Nanobody mutations against a DUF1120 domain-containing protein

The target is a DUF1120 domain-containing protein from Cupriavidus pauculus.

Target sequence: MFKNRPCFRAGAVTNLPETHANKKVVKMKSTLRIVALSTLLGLASLGAHAAESADLTVKGVIRPSACSITLSDDGQIDFGNIRASSLNATGGTDIGEKNGTATITCEAPTRVGLTATDDRAGTANPDATPILMGRSASANFFGVGNVDGKNVGAYVLYLTEPTADGAAVSPSTSLDQGATWADESRYGTDSLVTPQSMLVSWSSIGQATPEAYTVISQPFKIGLGVAPKSELPALTKDIPIDGLATFSLVYL

Starting nanobody, numbered sequentially along the chain: QVQLVESGGGLVQAGGSLRLSCGASGTSRFFFEMGWYRQASGKQRELVASIYINGIKDYADSVKGRFTISRDNAKNTVYLQMNSLKPEDTAVYYCKAILIRRLKGYEYWGQGTQVTVSS

This is the structural model for those sequences.
């Protein structure tokens, strides 16, 4: 019988039994005084029964396959020394591109997605790249840190031509957590990845719905822009370019 | 080829509402940015509202609190809900969309739809 009743889950706030359950309190009776003290203690004792048991939670997930991701050069993209004299005074400076490769390896054919999280979120300077027309776009690009209250640059991440299981494939993207997908190969291999909001997967060329693969090789490019010199800290010390992003697998 | 087609313009009295729609065809790609610009007679075209691929929105100060932009990725469509319209909102409203490829923005524009707000 347990159970048809009061599932006060709500944080179980209402533990208020004021004994209004008409439990026949045999008053006497007893000599009443003892009743007063004993009753209070008795009521406290009755509440202790819940402490005689504890829940054991057994959890886990059965997954169809395990996948891992590795990045070329241990995930290091180094633009080296950037001369202050090469920076534009009133517009962003295009520093150029560096290449990388993400390799996803699964135990068996698996539908997987990829997300990129910007660990420097809030530091992308929209004036740092020539394709940005307004400052409100900074959250669409990856940050490279803040120095002395100034956001010193931004980078873009875009995907080039992937292969999977020995064949050319195309990236597919979702903006709604996998409910709908767009085929990114229709206009070439340049698929801009936005931080946090975009889920990337792979499919046969011309298809949008993700497919299962064992090994995926996804080349990518990092395009770096530096903020206008007028928006940088004083150039009396080195200014680091300090980007960090986390690539995470999502099982579909 | 990408085409943008606006709809929903017309004549409305001050204080009224209109909803503009802009559907895109000729691509299955998500646009980096979709938005609305307007051009009143004798004036330069100005931004009204933009919505980015990640859902961030940007509004002109003159329309904040009155206009709301949204997008439907499944229909490749952007909307502008215009409330509390004023005669100063009278203009041709243009849809704009941007694709990003290799760090370049490719702009696409609609033909425009007339919005007229009478007092």
């Amino acid at each position: 019988m347990f159970k048809n009743r009061p599932c006060f889950r709500a944080g179980a706030v209402t533990n208020l039994p004021e004994t209004h359950a008409n439990k026949k309190v045999v008053k006497m009776k007893s000599t009443l005084r003892i009743v007063a003290l004993s009753t209070l203690l008795g009521l406290a004792s009755l509440g202790a029964h819940a402490a005689e048991s504890a829940d054991l939670t057994v959890k886990g997930v059965i997954r169809p396959s395990a996948c891992s991701i590795t990045l070329s050069d241990d995930g290091q993209i180094d633009f080296g020394n950037i001369r202050a004299s090469s920076l534009n005074a009133t517009g962003g400076t295009d520093i150029g591109e560096k290449n990388g490769t993400a390799t996803i390896t699964c135990e068996a054919p698996t539908r997987v997605g990829l997300t990129a999280t910007d660990d420097r979120a809030g530091t992308a300077n929209p004036d740092a790249t020539p394709i940005l027309m307004g400052r409100s776009a900074s959250a669409n690009f990856f940050g490279v840190g803040n120095v002395d209250g100034k956001n010193v640059g931004a980078y873009v991440l875009y995907l080039t031509e992937p292969t999977a299981d020995g064949a050319a494939v195309s990236p597919s993207t979702s903006l709604d957590q996998g409910a709908t997908w767009a085929d990114e190969s229709r206009y070439g291999t340049d698929s801009l990845v936005t931080p946090q909001s975009m889920l990337v997967s792979w499919s046969s060329i011309g298809q949008a719905t993700p497919e299962a693969y064992t090994v995926i090789s996804q080349p990518f490019k990092i395009g770096l822009g530096v903020a206008p010199k007028s928006e940088l800290p004083a150039l009396t010390k080195d200014i680091p370019i300090d980007g960090l992003a986390t690539f995470s697998l999502v099982y579909l | 080829q990408v085409q943008l087609v606006e709809s929903g313009g017309g004549l409305v009295q001050a204080g009224g509402s209109l909803r503009l729609s802009c559907g895109a065809s000729g691509t299955s790609r998500f646009f980096f940015e979709m938005g609305w610009y307007r051009q009143a007679s004798g004036k330069q075209r100005e931004l009204v509202a933009s919505i980015y691929i990640n859902g961030i929105k940007d509004y002109a100060d003159s329309v904040k609190g009155r206009f709301t932009i949204s997008r439907d990725n499944a229909k490749n469509t952007v909307y502008l809900q215009m409330n509390s319209l004023k005669p100063e909102d009278t203009a041709v409203y243009y849809c704009k969309a941007i694709l990003i490829r290799r760090l370049k923005g490719y702009e696409y524009w609609g033909q425009g739809t007339q919005v007229t707000v009478s007092s």

Every structure and outcome here is a computed view of the interface, and none is an experimental measurement.

Candidate 1. R29G removes a long, positive side chain from the nanobody's CDR1. The starting design has no reliable placement on the target, so the partners of Arg29 are unknown. The mutation is predicted to impair binding. Placement remains uncertain, and the cost could lie in the missing side chain or in a floppier loop.

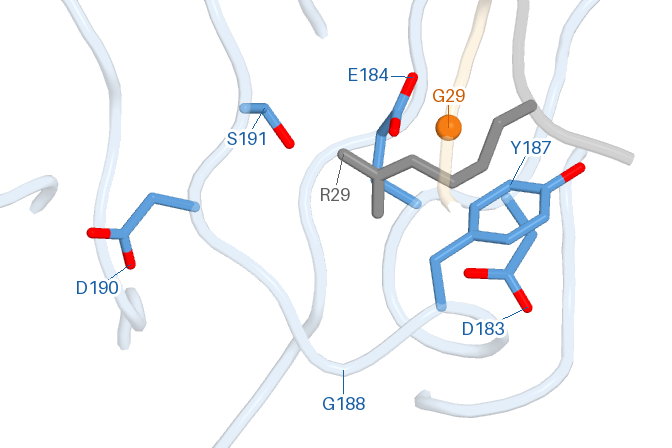
R29G near target Glu184, Tyr187 and Asp190, with the old side chain gray, the new one orange and target residues blue. Here and below, any dashes link polar atoms that lie close in one sampled model; the text counts only contacts that most of the models share.

Candidate 2. Y52N trades a CDR2 aromatic ring, whose contacts are unresolved, for a small amide. Predicted binding is impaired. Asn52 cannot be placed either, though the result suggests that the ring offers useful packing surface.

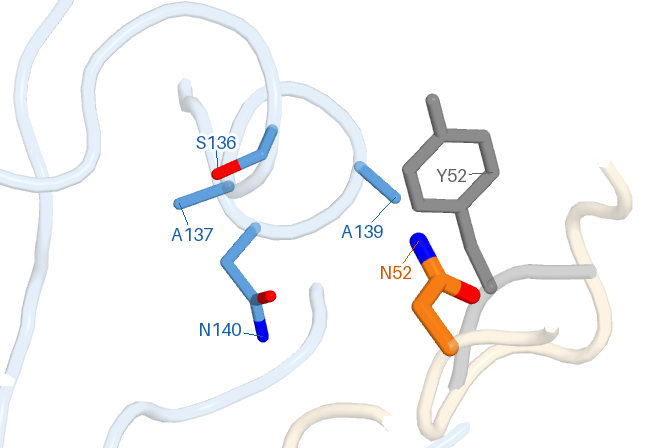
Y52N beside target Ser136, Ala137 and Asn140.

Candidate 3. R29K+I100R+E107D keeps the charge at CDR1 position 29, while adding a positive charge and shortening an acid in CDR3. None of the old residues has a known partner. The set is predicted to impair binding, and no dependable interface emerges to explain why.

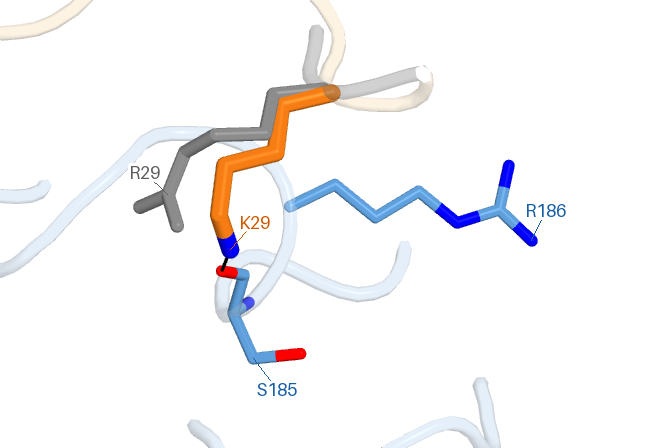
R29K near target Ser185 and Arg186, with the parent overlaid on the candidate's pose.

Candidate 4. G26N+F32K+L103I puts an amide and a charge into CDR1 and moves a side-chain branch point in CDR3, all at sites with undefined contacts. Modelled binding is again impaired. Replacing an aromatic ring with lysine is the most drastic change chemically, but its effect cannot be separated from the others.

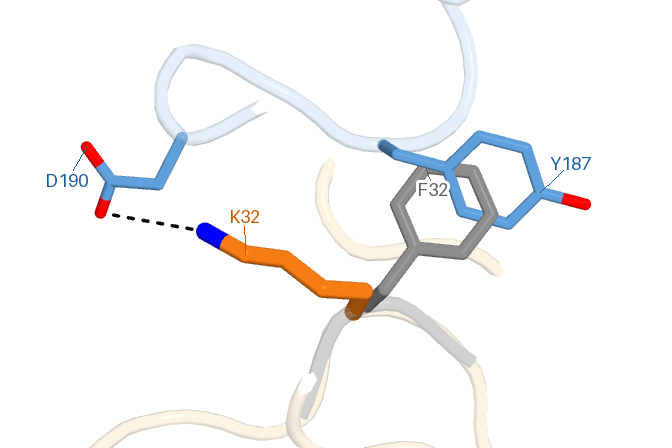
F32K near target Tyr187 and Asp190, with the parent overlaid on the candidate's pose.

Candidate 5. T27M replaces a small polar CDR1 residue, partners unknown, with a longer nonpolar one. Predicted binding is essentially unchanged. The nanobody still has no settled position, and the starting design remains the parent.

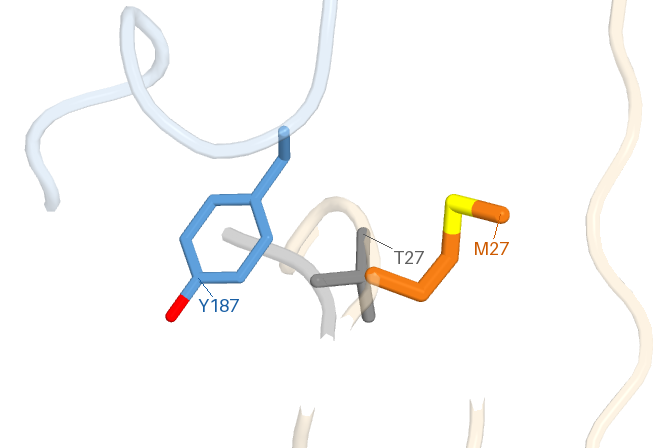
T27M beside target Tyr187, with the parent superposed on the candidate.

Candidate 6. G26R+Y52D+D58N adds a positive charge to CDR1 and moves a negative charge within CDR2. What the old residues touch is unclear. Together the mutations are predicted to impair binding. There are no trustworthy contacts to interpret; losing the Tyr52 ring may contribute, as in candidate 2.

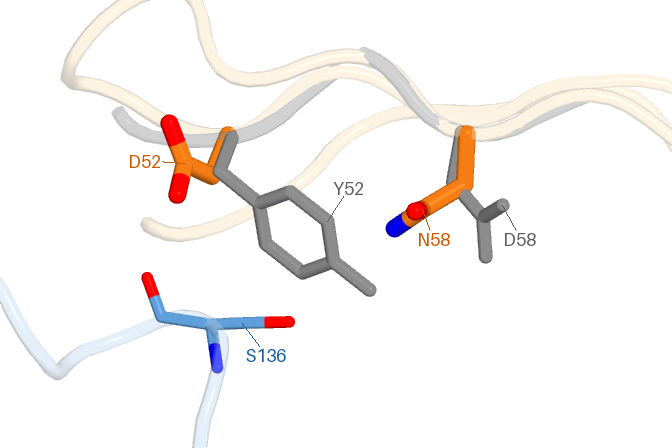
Y52D and D58N with target Ser136, the parent superposed on the candidate.

Candidate 7. Y52E changes only that CDR2 tyrosine, still without assigned contacts, to a flexible acid. This is predicted to impair binding, and the complex stays ill defined. Asn, Glu and (with other mutations) Asp have all fared poorly here, which suggests a preference for a large ring over a polar or acidic group.

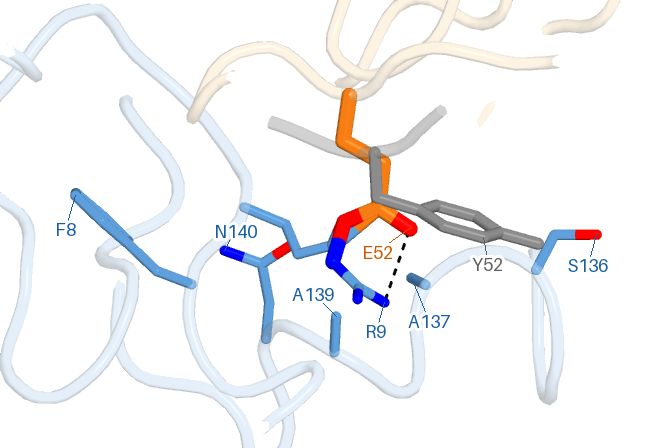
Y52E with target Phe8, Arg9, Ser136, Ala137 and Asn140.

Candidate 8. F30H exchanges a CDR1 phenyl ring of uncertain contacts for an imidazole. The mutation is predicted to improve binding, and this candidate becomes the parent. The nanobody now takes a defined position, with His30 hydrogen bonding to target Thr173 and Glu184 and resting against Leu175 and Ala182. Histidine probably suits this mixed patch because it keeps a flat packing face while adding polar nitrogens that phenylalanine lacks.

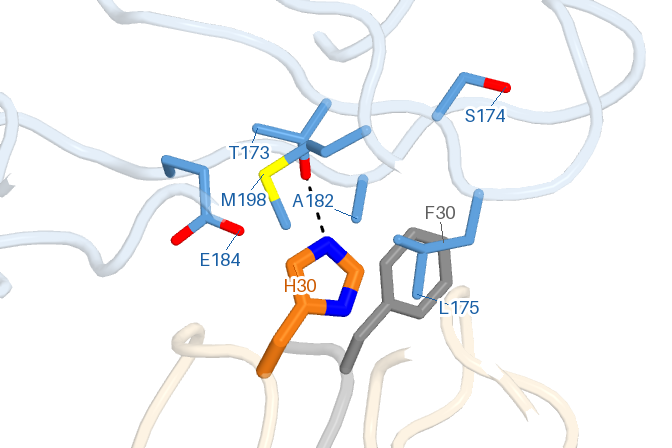
F30H among target Thr173, Leu175, Ala182 and Glu184.

Candidate 9. R102I replaces a CDR3 arginine that forms salt bridges with target Asp94 and Glu97 and a backbone hydrogen bond to target Tyr158. Predicted binding is severely impaired, and the nanobody loses its defined position. Isoleucine cannot pair with the acids, but charge need not be the whole explanation: a hydrophobic side chain branched next to the backbone may also restrict the loop's shape.

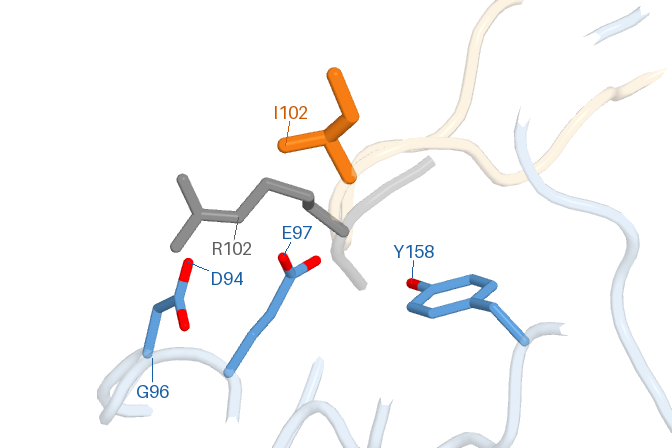
R102I laid onto the parent's pose, near target Asp94, Glu97 and Tyr158.

Candidate 10. L103F enlarges a CDR3 leucine that lies against target Thr129, Val156, Gly223 and Leu224, with its backbone hydrogen bonded to Tyr158. The change is predicted to impair binding. No reliable contacts remain, plausibly because this recess accommodates leucine better than a broad, rigid ring.

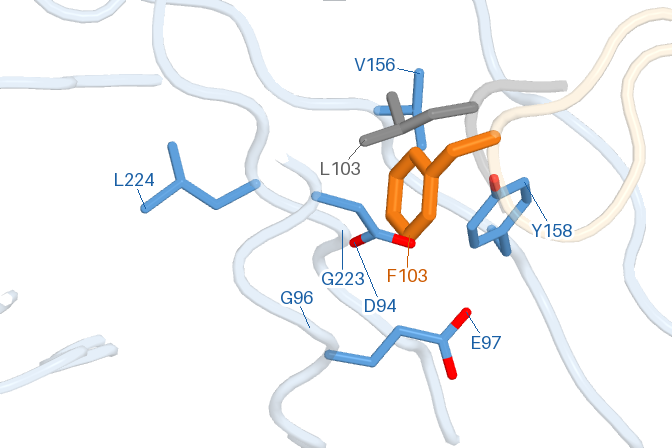
L103F laid onto the parent's pose, near target Val156, Tyr158, Gly223 and Leu224.

Candidate 11. I98W puts tryptophan at a CDR3 position where isoleucine only grazes target Arg135. Computed binding is impaired, and the placement becomes uncertain. So slight a contact hardly explains the result; the added bulk may instead disturb the loop itself.

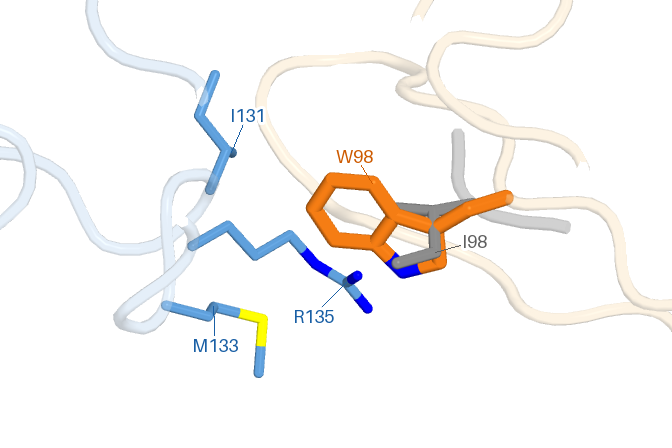
I98W near target Ile131, Met133 and Arg135.

Candidate 12. S28K+I100M+R102K alters CDR1 and CDR3. Nanobody Ser28 skims target Asp183, Glu184 and Ser185, Ile100 sits against target Ile131 and Phe141, and Arg102 holds its salt bridges. Predicted binding stays about level, so the parent is retained. Lys28 makes only glancing contacts, Met100 has no consistent partner, and Lys102 leans on target Asp190. Hydrogen bonds from nanobody Arg29 to target Thr189 and from nanobody Asn54 to target Asn140 disappear. The contacts do not explain why these losses are tolerated, but the Arg102 salt bridges appear dispensable in this setting.

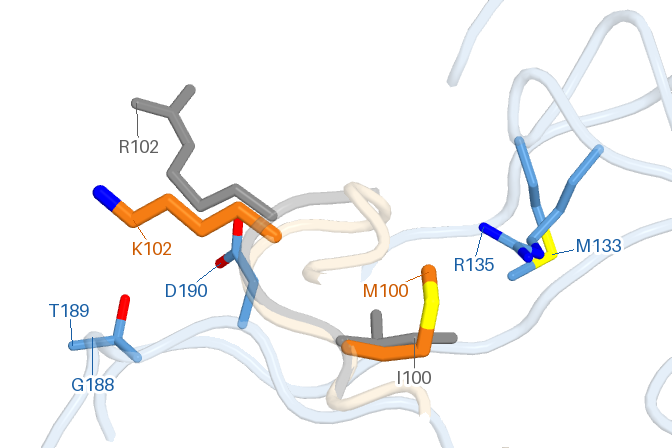
R102K and I100M near target Met133, Arg135 and Asp190, with the parent overlaid on the candidate's pose.

Candidate 13. I56S+R102G+E107D shrinks three side chains. In CDR2, Ile56 brushes target Ser136; in CDR3, Arg102 pairs with target Asp94 and Glu97, while Glu107 has no steady partner. The combination is predicted to improve binding, and all three mutations join F30H in the parent. Gly102 makes a backbone-to-backbone hydrogen bond with target Asp190, while Ser56 and Asp107 lightly touch target Asn140 and Arg135, respectively. Nanobody Phe32 gains packing against target Leu192, and nanobody Leu103 exchanges target Thr129 for Glu97 and Tyr158. Glycine may allow a close backbone approach that isoleucine hinders, although no single mutation can be credited.

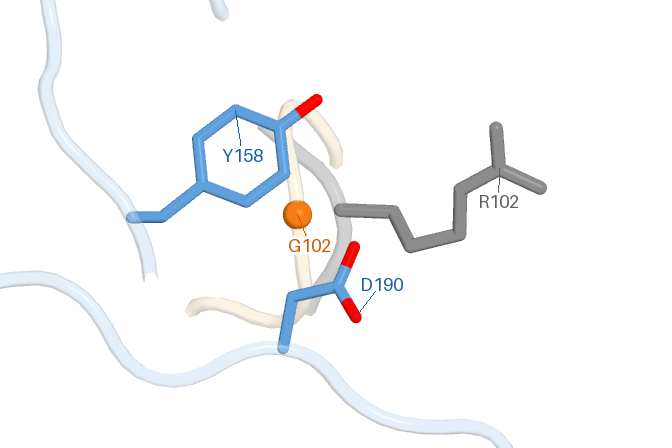
R102G with target Tyr158 and Asp190, the parent superposed on the candidate.

Candidate 14. I100K introduces a charge at a CDR3 isoleucine that now has only marginal contact with target Asp190 and Leu192. It is predicted to impair binding sharply, leaving no well-defined complex. Although an acid is close, so are hydrophobic target residues such as Ile131 and Leu192, and partly burying a charge among them is probably costly. That reading fits the grouped results too, with Met tolerated in candidate 12 and Arg present in the poorer candidate 3.

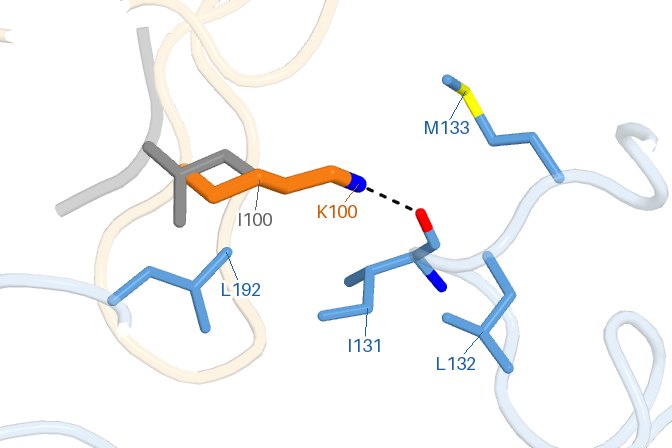
I100K near target Ile131, Leu132, Met133 and Leu192.

Candidate 15. S28L places a larger, nonpolar side chain in CDR1, where Ser28 just reaches target Ala182 and Asp183. Predicted binding improves greatly, and the mutation is kept. Leu28 packs against target Ala182, nanobody His30 gains contact with target Ser174, and nanobody Arg101 settles against target Asp190. Arg101 also forms a salt bridge with target Glu184, while nanobody Arg29 gives up its own bridge to that acid and its hydrogen bond to the Asp190 backbone. Leucine may seat CDR1 more firmly than serine or lysine does, letting neighbouring contacts rearrange.

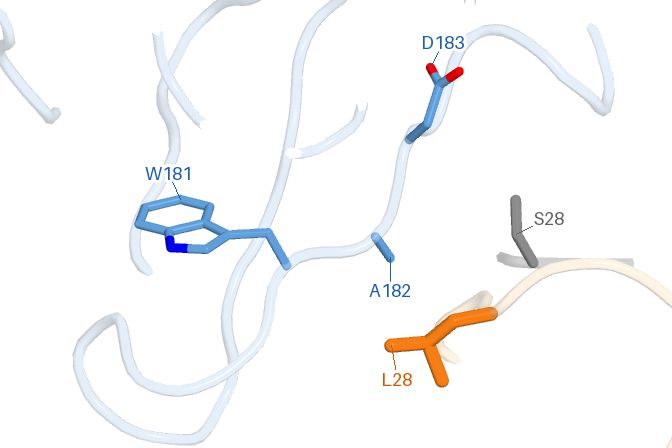
S28L beside target Trp181, Ala182 and Asp183.

Candidate 15 is the best design overall. It carries S28L+F30H+I56S+R102G+E107D, has a confidently modelled interface, and is predicted to bind far better than the starting nanobody.

Final sequence: QVQLVESGGGLVQAGGSLRLSCGASGTLRHFFEMGWYRQASGKQRELVASIYINGSKDYADSVKGRFTISRDNAKNTVYLQMNSLKPEDTAVYYCKAILIRGLKGYDYWGQGTQVTVSS

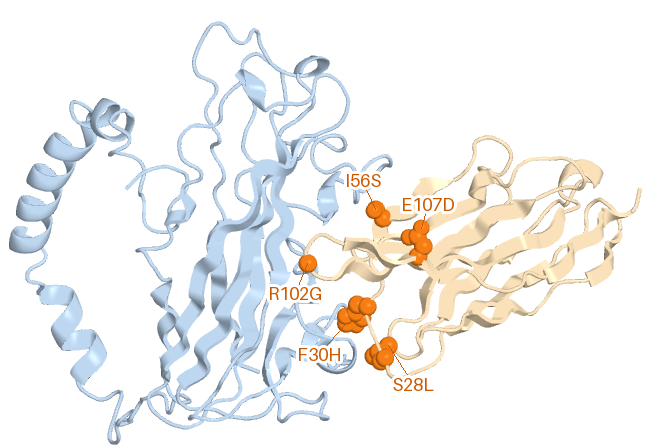
The final complex, with the target pale blue, the nanobody pale orange and side chains that differ from the start as orange spheres.

Against this target, the predictions favor a CDR1 that combines packing with hydrogen bonding. The clearest evidence supports histidine at 30, against target Thr173, Ser174, Leu175 and Ala182, and an aliphatic side chain at 28, against Ala182. Nanobody Thr27 and Arg29 hydrogen bond to target Tyr187, and nanobody Phe32 covers target Ala137, Asn140, Phe141 and Leu192.

In CDR2 they favor an aromatic ring at 52, which lies on target Ser136 and Ala137. Beside it, Ile53 packs against target Asn140, Leu175, Thr194 and Met198, and Asn54 hydrogen bonds to target Asn140, though neither nanobody position is varied here.

In CDR3 the favored arrangement has a nonpolar residue at 100, Arg101 paired with target Glu184, and a leucine-sized group at 103 against target Val156, Tyr158 and Gly223. Glycine at 102 meets the backbone of target Asp190, but its support comes only from a combined mutation.

The predictions argue against glycine at nanobody position 29, small polar or acidic residues at 52, bulky aromatics at 98 or 103, positive charge at 100, and isoleucine at 102.